Client: Which surface of the target, a blue (type 1) copper domain-containing protein from Alphaproteobacteria, does my small helical binder cover?

Target: MVGEVKVDGGKRLKNLVVYLEPADAKTAAAVKHQRVTQKGRRFNPRISVIVAGGNVTYVNDEDQEIDHNVYSLSKTRKFDIGLASKGSKHTVEFTKPGVVKYYCSVHKNMDGIVVVVPSPYFAVLDKPGEFKLDGVPAGAWRLSAAITHRRYKAKPVALSITGEQPASVELRISRKRRKR

Starting binder: NEEEEELEEDPKLYNSTKKYYKKLLKEGIKDRREFYRKFGEYLDEREKKDPDVDYDFIILVMRYLIQ

Modelled complex:
């Protein structure tokens, strides 16, 4: 299928993840594994995508004896791997879809993101625009996006995949309204 | 810079979060990992009282204050 992401008000969002969610709860998600290194006092890559039920292995890959940590306060997944010395490895499982921001609590300005998607049918966009999702099974789906900016959300779009030529679908992203 | 502009979006929530940060300082908290732990507890309590609270804004403020 193909589509286009449009953002109300022209906000220049970055690194958003468009994805399909099965409307039928019987559709099983594939397990996915990702590796994130801690080197140069950075998380590499800064943004990872995994399917719900998957995991991330964090590796302290520094060249010198520099301790790190991986710590998250996200509602989606709170965790703390503790102090991680050079060469250590720690695996964290993620079962709930959402955007999980994490940090090193040892060093300032050292953060990363895991985007947990509900199916293997996703695409990472550097900026809002056109996207394509290949190999989607026939069935009922909901198209949405994970957005790393806390004030923005996608309006999900219900669609059906039938095996015919895909129609272009628009996914609209808007600023969340503040509750009064 | 973008983060600093974001901090100005909710002055009331910024100030209440800062009050909690100052309380932790008075209790002698100085370690970054202990700040993260205490703020985790604070976030849970705030959400129980107000499920619509801007949880992620509190995290943004906390990270700004813990330098």

Consultant: Mostly loops. The binder's third and fourth helices lie across target Y71, L73, Y103 and S105, flanked by K75, K78 and D80, while its first helix faces a basic patch around target R150. The structures and binding effects here are presumably sensible estimates from computation, and none is a measurement.

Client: What does E9D do in the binder's first helix?

Consultant: It makes no appreciable predicted difference, so the starting binder remains the current lead. E9 forms salt bridges with target R150, R151 and R175, and the shorter D9 trades R175 for R178. This arginine-rich patch seems to accommodate either acid.

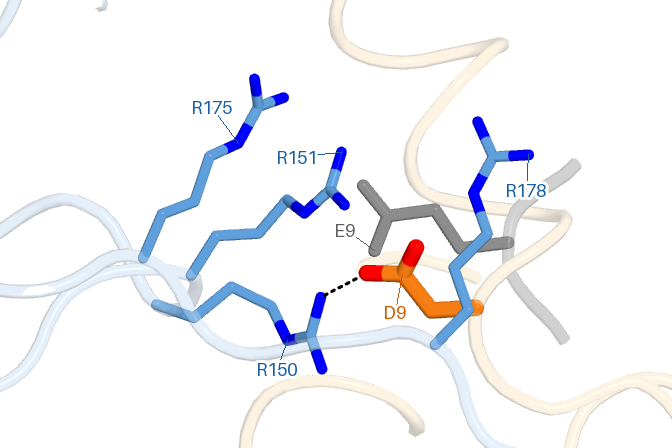
E9D near target R150, R151, R175 and R178, with the old side chain gray, the new one orange and target residues blue. The close-ups each come from a single predicted structure, whose polar contacts are dashed; a bond that most other predictions lack is treated as absent in the text.

Client: And R33H, in the third helix?

Consultant: The prediction stays level, and R33 is kept. Arginine pairs with target D80 and rests against G82 and L83. Histidine instead hydrogen-bonds to target N69 and S105 and leans on Y71, which may offset the missing salt bridge.

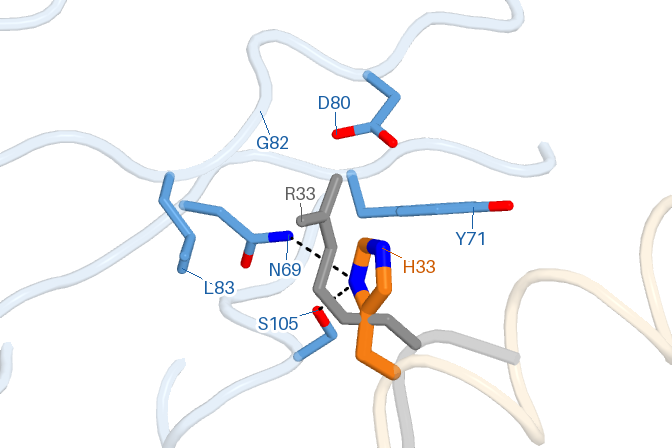
R33H with target N69, Y71, D80, G82, L83 and S105.

Client: Suppose I combine Y36Q in the third helix with I59T in the fourth?

Consultant: That is a predicted gain, and this design becomes the current lead. Y36 lies against target Y71 and S105, whereas Q36 hydrogen-bonds to both. T59 keeps the isoleucine's contact with target L73 and also meets Y103, while binder R63 gains a hydrogen bond to the backbone of target K108. Smaller polar groups may suit this hydroxyl-rich surface, but this design cannot divide the credit between the substitutions.

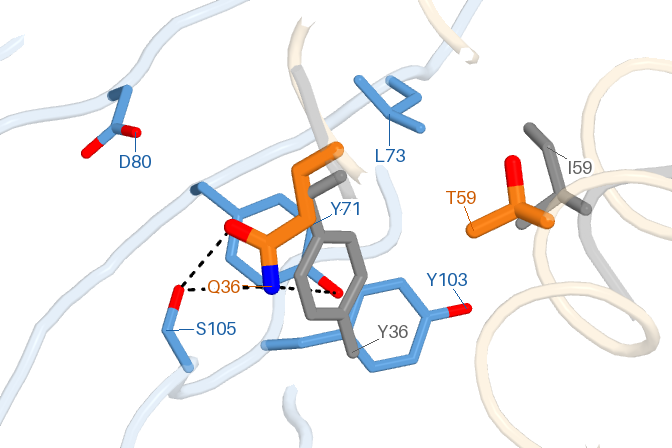
Y36Q and I59T among target Y71, L73, D80, Y103 and S105.

Client: What about Q36Y alone, with T59 left in place?

Consultant: A predicted loss results, so Q36 stays. The tyrosine sits against target Y71, Y103 and S105, and its backbone bonds to Y71, but the glutamine's hydrogen bond to S105 disappears. So does the link from binder R63 to target K108. I infer that a compact amide fits here better than a bulky ring.

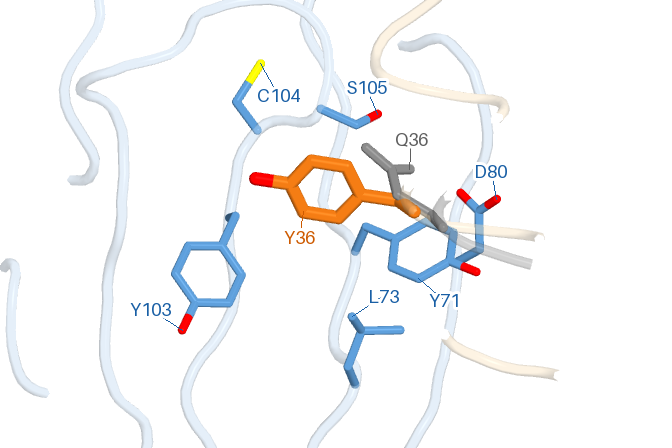
Q36Y beside target Y71, L73, D80, Y103, C104 and S105.

Client: And Q36Y together with T59V?

Consultant: Here the predicted loss is large, and neither is adopted. Y36 again lacks the hydrogen bond to target S105, while V59 touches L73 but not Y103. Valine is nearly threonine's shape without the hydroxyl. Since the setback exceeds that of Q36Y alone, the hydroxyl probably helps, at least alongside Y36.

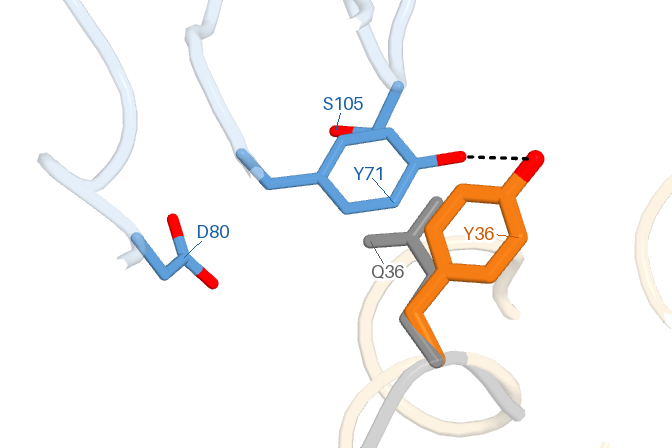
Q36Y with target Y71, D80 and S105.

Client: How does Q36D compare with the current lead?

Consultant: It brings a large predicted loss and is dropped. Like glutamine, D36 hydrogen-bonds to target Y71 and S105, so those bonds don't explain the difference, though binder R63 again loses target K108. One plausible cause is placing a negative charge near target D80.

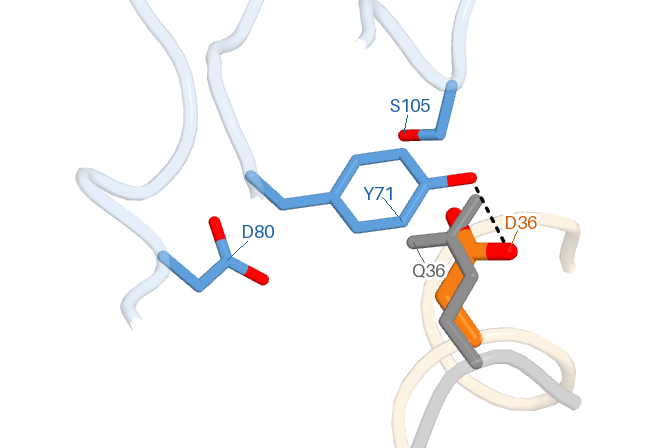
Q36D with target Y71, D80 and S105.

Client: What happens with Y55N, in the fourth helix?

Consultant: The current lead changes, because this is a predicted gain. Y55 rests on target K75 and K78. N55 keeps the K75 contact and hydrogen-bonds to the backbone of target L73, suggesting that a small amide nestles well against this loop. Other contacts rearrange too: binder Q36 moves its hydrogen bonding from target Y71 and S105 to D80, binder R33 bonds to S105, and binder E47 switches its salt bridge from K75 to K78.

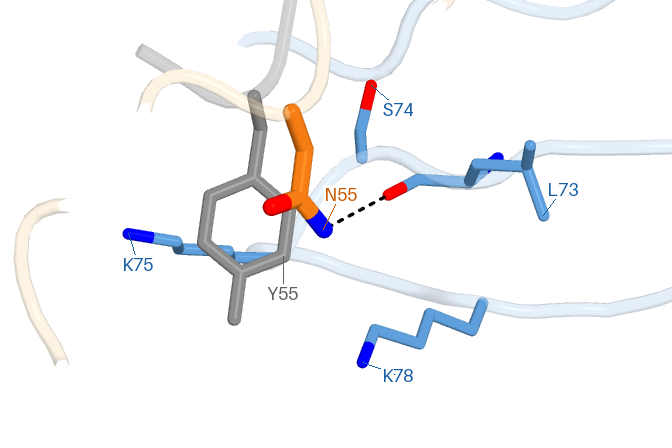
Y55N against target L73, S74, K75 and K78.

Client: With Q36, N55 and T59 carried forward, what does E9D do?

Consultant: The prediction is essentially unchanged, so E9 remains. In the current lead it pairs with target R175, while D9 pairs with R150 and R151. The acid apparently has a choice of comparable partners.

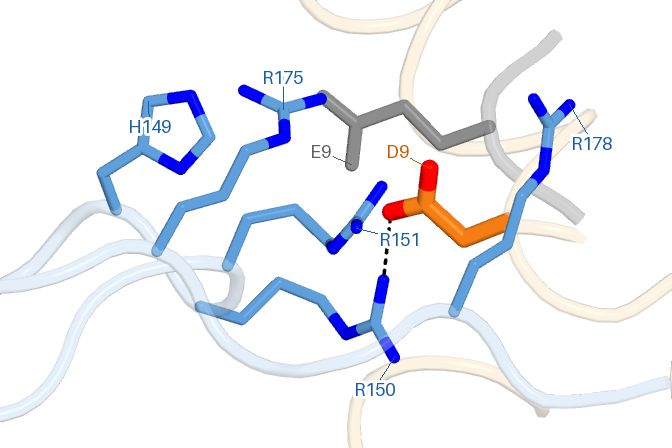
E9D near target H149, R150, R151, R175 and R178.

Client: What about V53I, in the loop before the fourth helix, plus D56S within that helix?

Consultant: Together they give a predicted loss and are set aside. Binder residue 53 bonds to target K75 through its backbone either way. D56 hydrogen-bonds to target S74 and touches K101, and S56 gives up both for a bond to R150. Removing an acid from these basic surroundings could be the cost, but neither substitution appears alone.

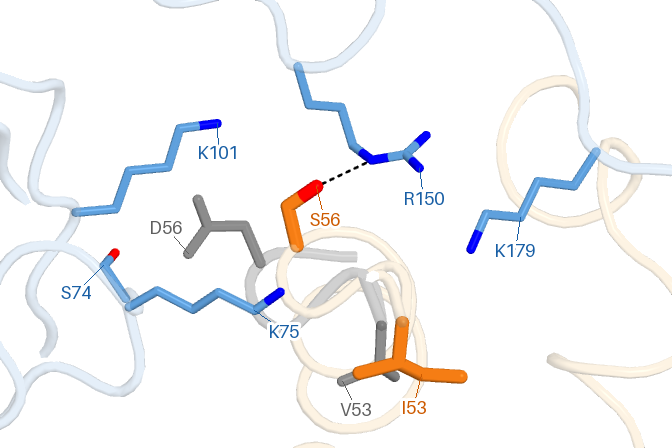
V53I and D56S with target S74, K75, K101, R150 and K179.

Client: Does E8L, in the first helix, matter?

Consultant: It is neutral in the prediction and is not taken up. E8 has no lasting contact with the target, and L8 only grazes target R178, so the leucine probably has little surface to bury itself against.

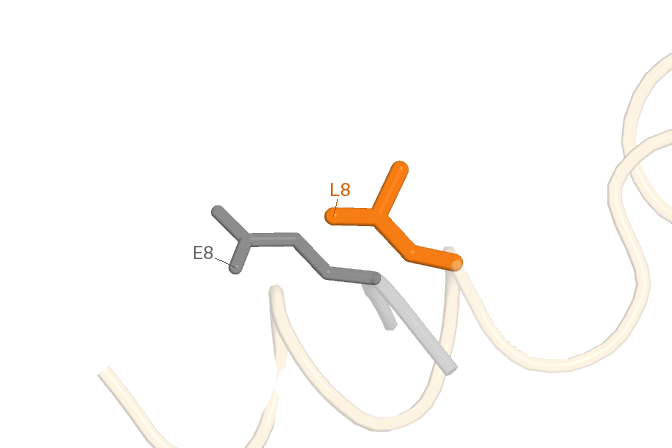
E8L, with no target residue near enough to be drawn.

Client: How about E9P with Q36Y?

Consultant: A large predicted loss rules out this pair. P9 merely brushes target R178, giving up the salt bridge to R175, and proline may also distort the first helix. Y36 lies against target Y71, Y103 and S105 but lacks the glutamine's bond to D80, and binder R33 loses its bond to S105. Both substitutions could contribute.

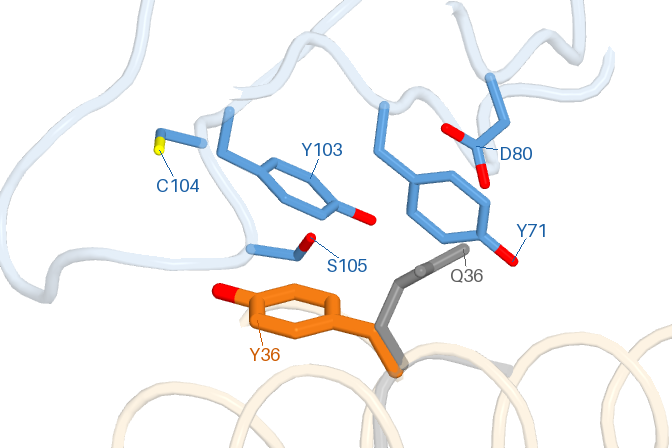
Q36Y beside target Y71, D80, Y103, C104 and S105.

Client: And F57M, in the fourth helix?

Consultant: Neither a gain nor a loss is predicted, so F57 stays. Both side chains lie against target R150, whose long arm seems to accept a flexible chain as readily as a ring. Binder R33 loses its salt bridge to target D80, with no evident net cost.

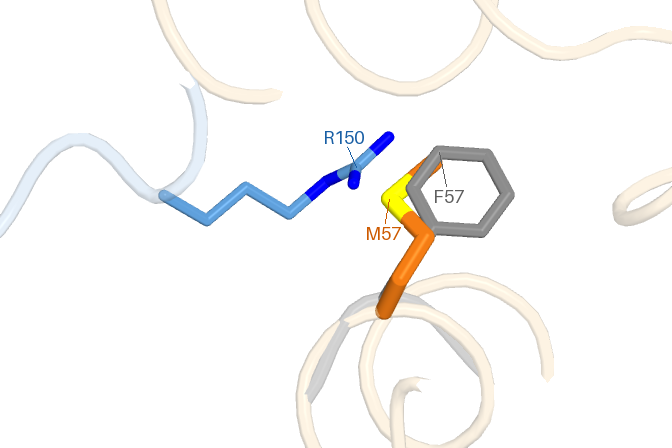
F57M against target R150.

Client: What does N55W do?

Consultant: It comes out as a predicted loss, and N55 is retained. Tryptophan spreads over target S74, K75 and K78 but forfeits the hydrogen bond to the L73 backbone, and binder Q36 and E47 let go of target D80 and K78, respectively. With tyrosine also trailing asparagine, this site appears to prefer a small polar group to a broad ring.

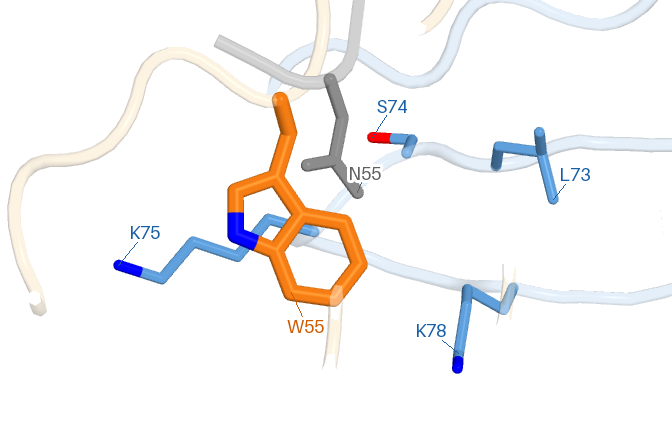
N55W against target L73, S74, K75 and K78.

Client: And if E9D accompanies Q36Y?

Consultant: The current lead holds, as this design shows a predicted loss. D9 exchanges target R175 for R150 and R151, as it does alone. Y36 again lacks the bond to target D80, and binder R33 loses its bonds to D80 and S105. Because E9D alone is neutral, the tyrosine is the likelier cause. The setback is milder than with E9P and Q36Y, which suggests that proline carries its own penalty.

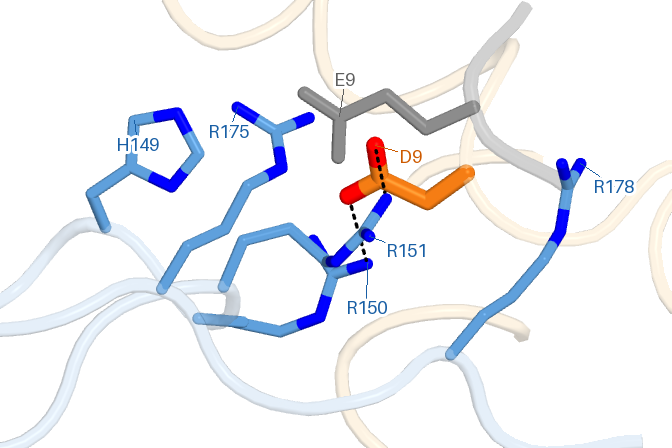
E9D near target H149, R150, R151, R175 and R178.

Client: What about F57H?

Consultant: The prediction holds about steady, and F57 is kept. Histidine lies against target R150 as phenylalanine does and adds a hydrogen bond. That bond may simply replace one to water, bringing little net benefit.

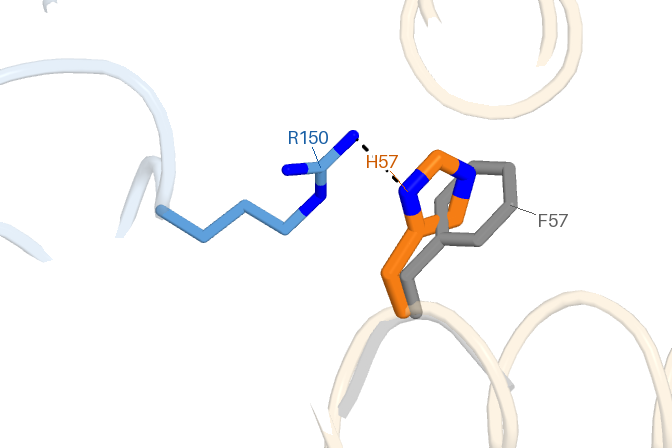
F57H against target R150.

Client: Which design is best overall?

Consultant: The one carrying Y36Q, Y55N and I59T. It shows a large predicted gain over the start, and its interface is modelled with confidence.

Final binder: NEEEEELEEDPKLYNSTKKYYKKLLKEGIKDRREFQRKFGEYLDEREKKDPDVDNDFITLVMRYLIQ

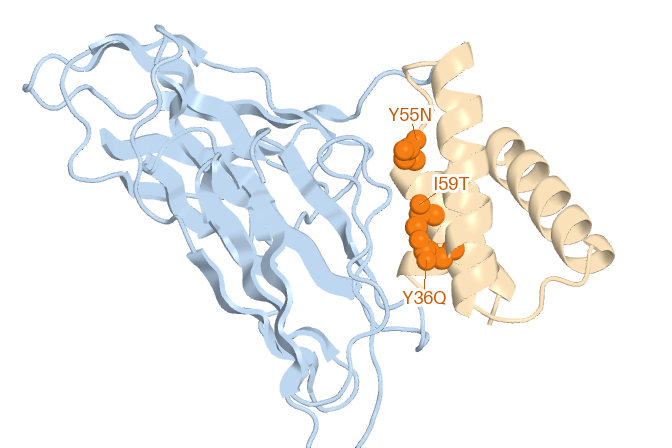
The whole final complex, with the target pale blue, the binder pale orange and side chains that differ from the start as orange spheres.

Client: So what does this target want from a binder?

Consultant: The predictions favor compact, uncharged polar side chains at the center: glutamine at binder position 36 by target Y71 and D80, asparagine at 55 against the L73 backbone, and probably threonine at 59 against Y103. Around them, binder L43 covers target L73, and binder R63 reaches target Y71, Y103 and the backbone of C104 and H107.

Binder acids meet the basic rim, with E6 and D54 at target R150, E9 at R175, D44 and E47 at K78, and D56 near K101, though most are not varied here. There is latitude for either acid at 9, arginine or histidine at 33, glutamate or leucine at 8, and phenylalanine, methionine or histidine at 57. The predictions disfavor tyrosine or aspartate at 36, large aromatics at 55, V53I combined with D56S, and probably valine at 59 and proline at 9.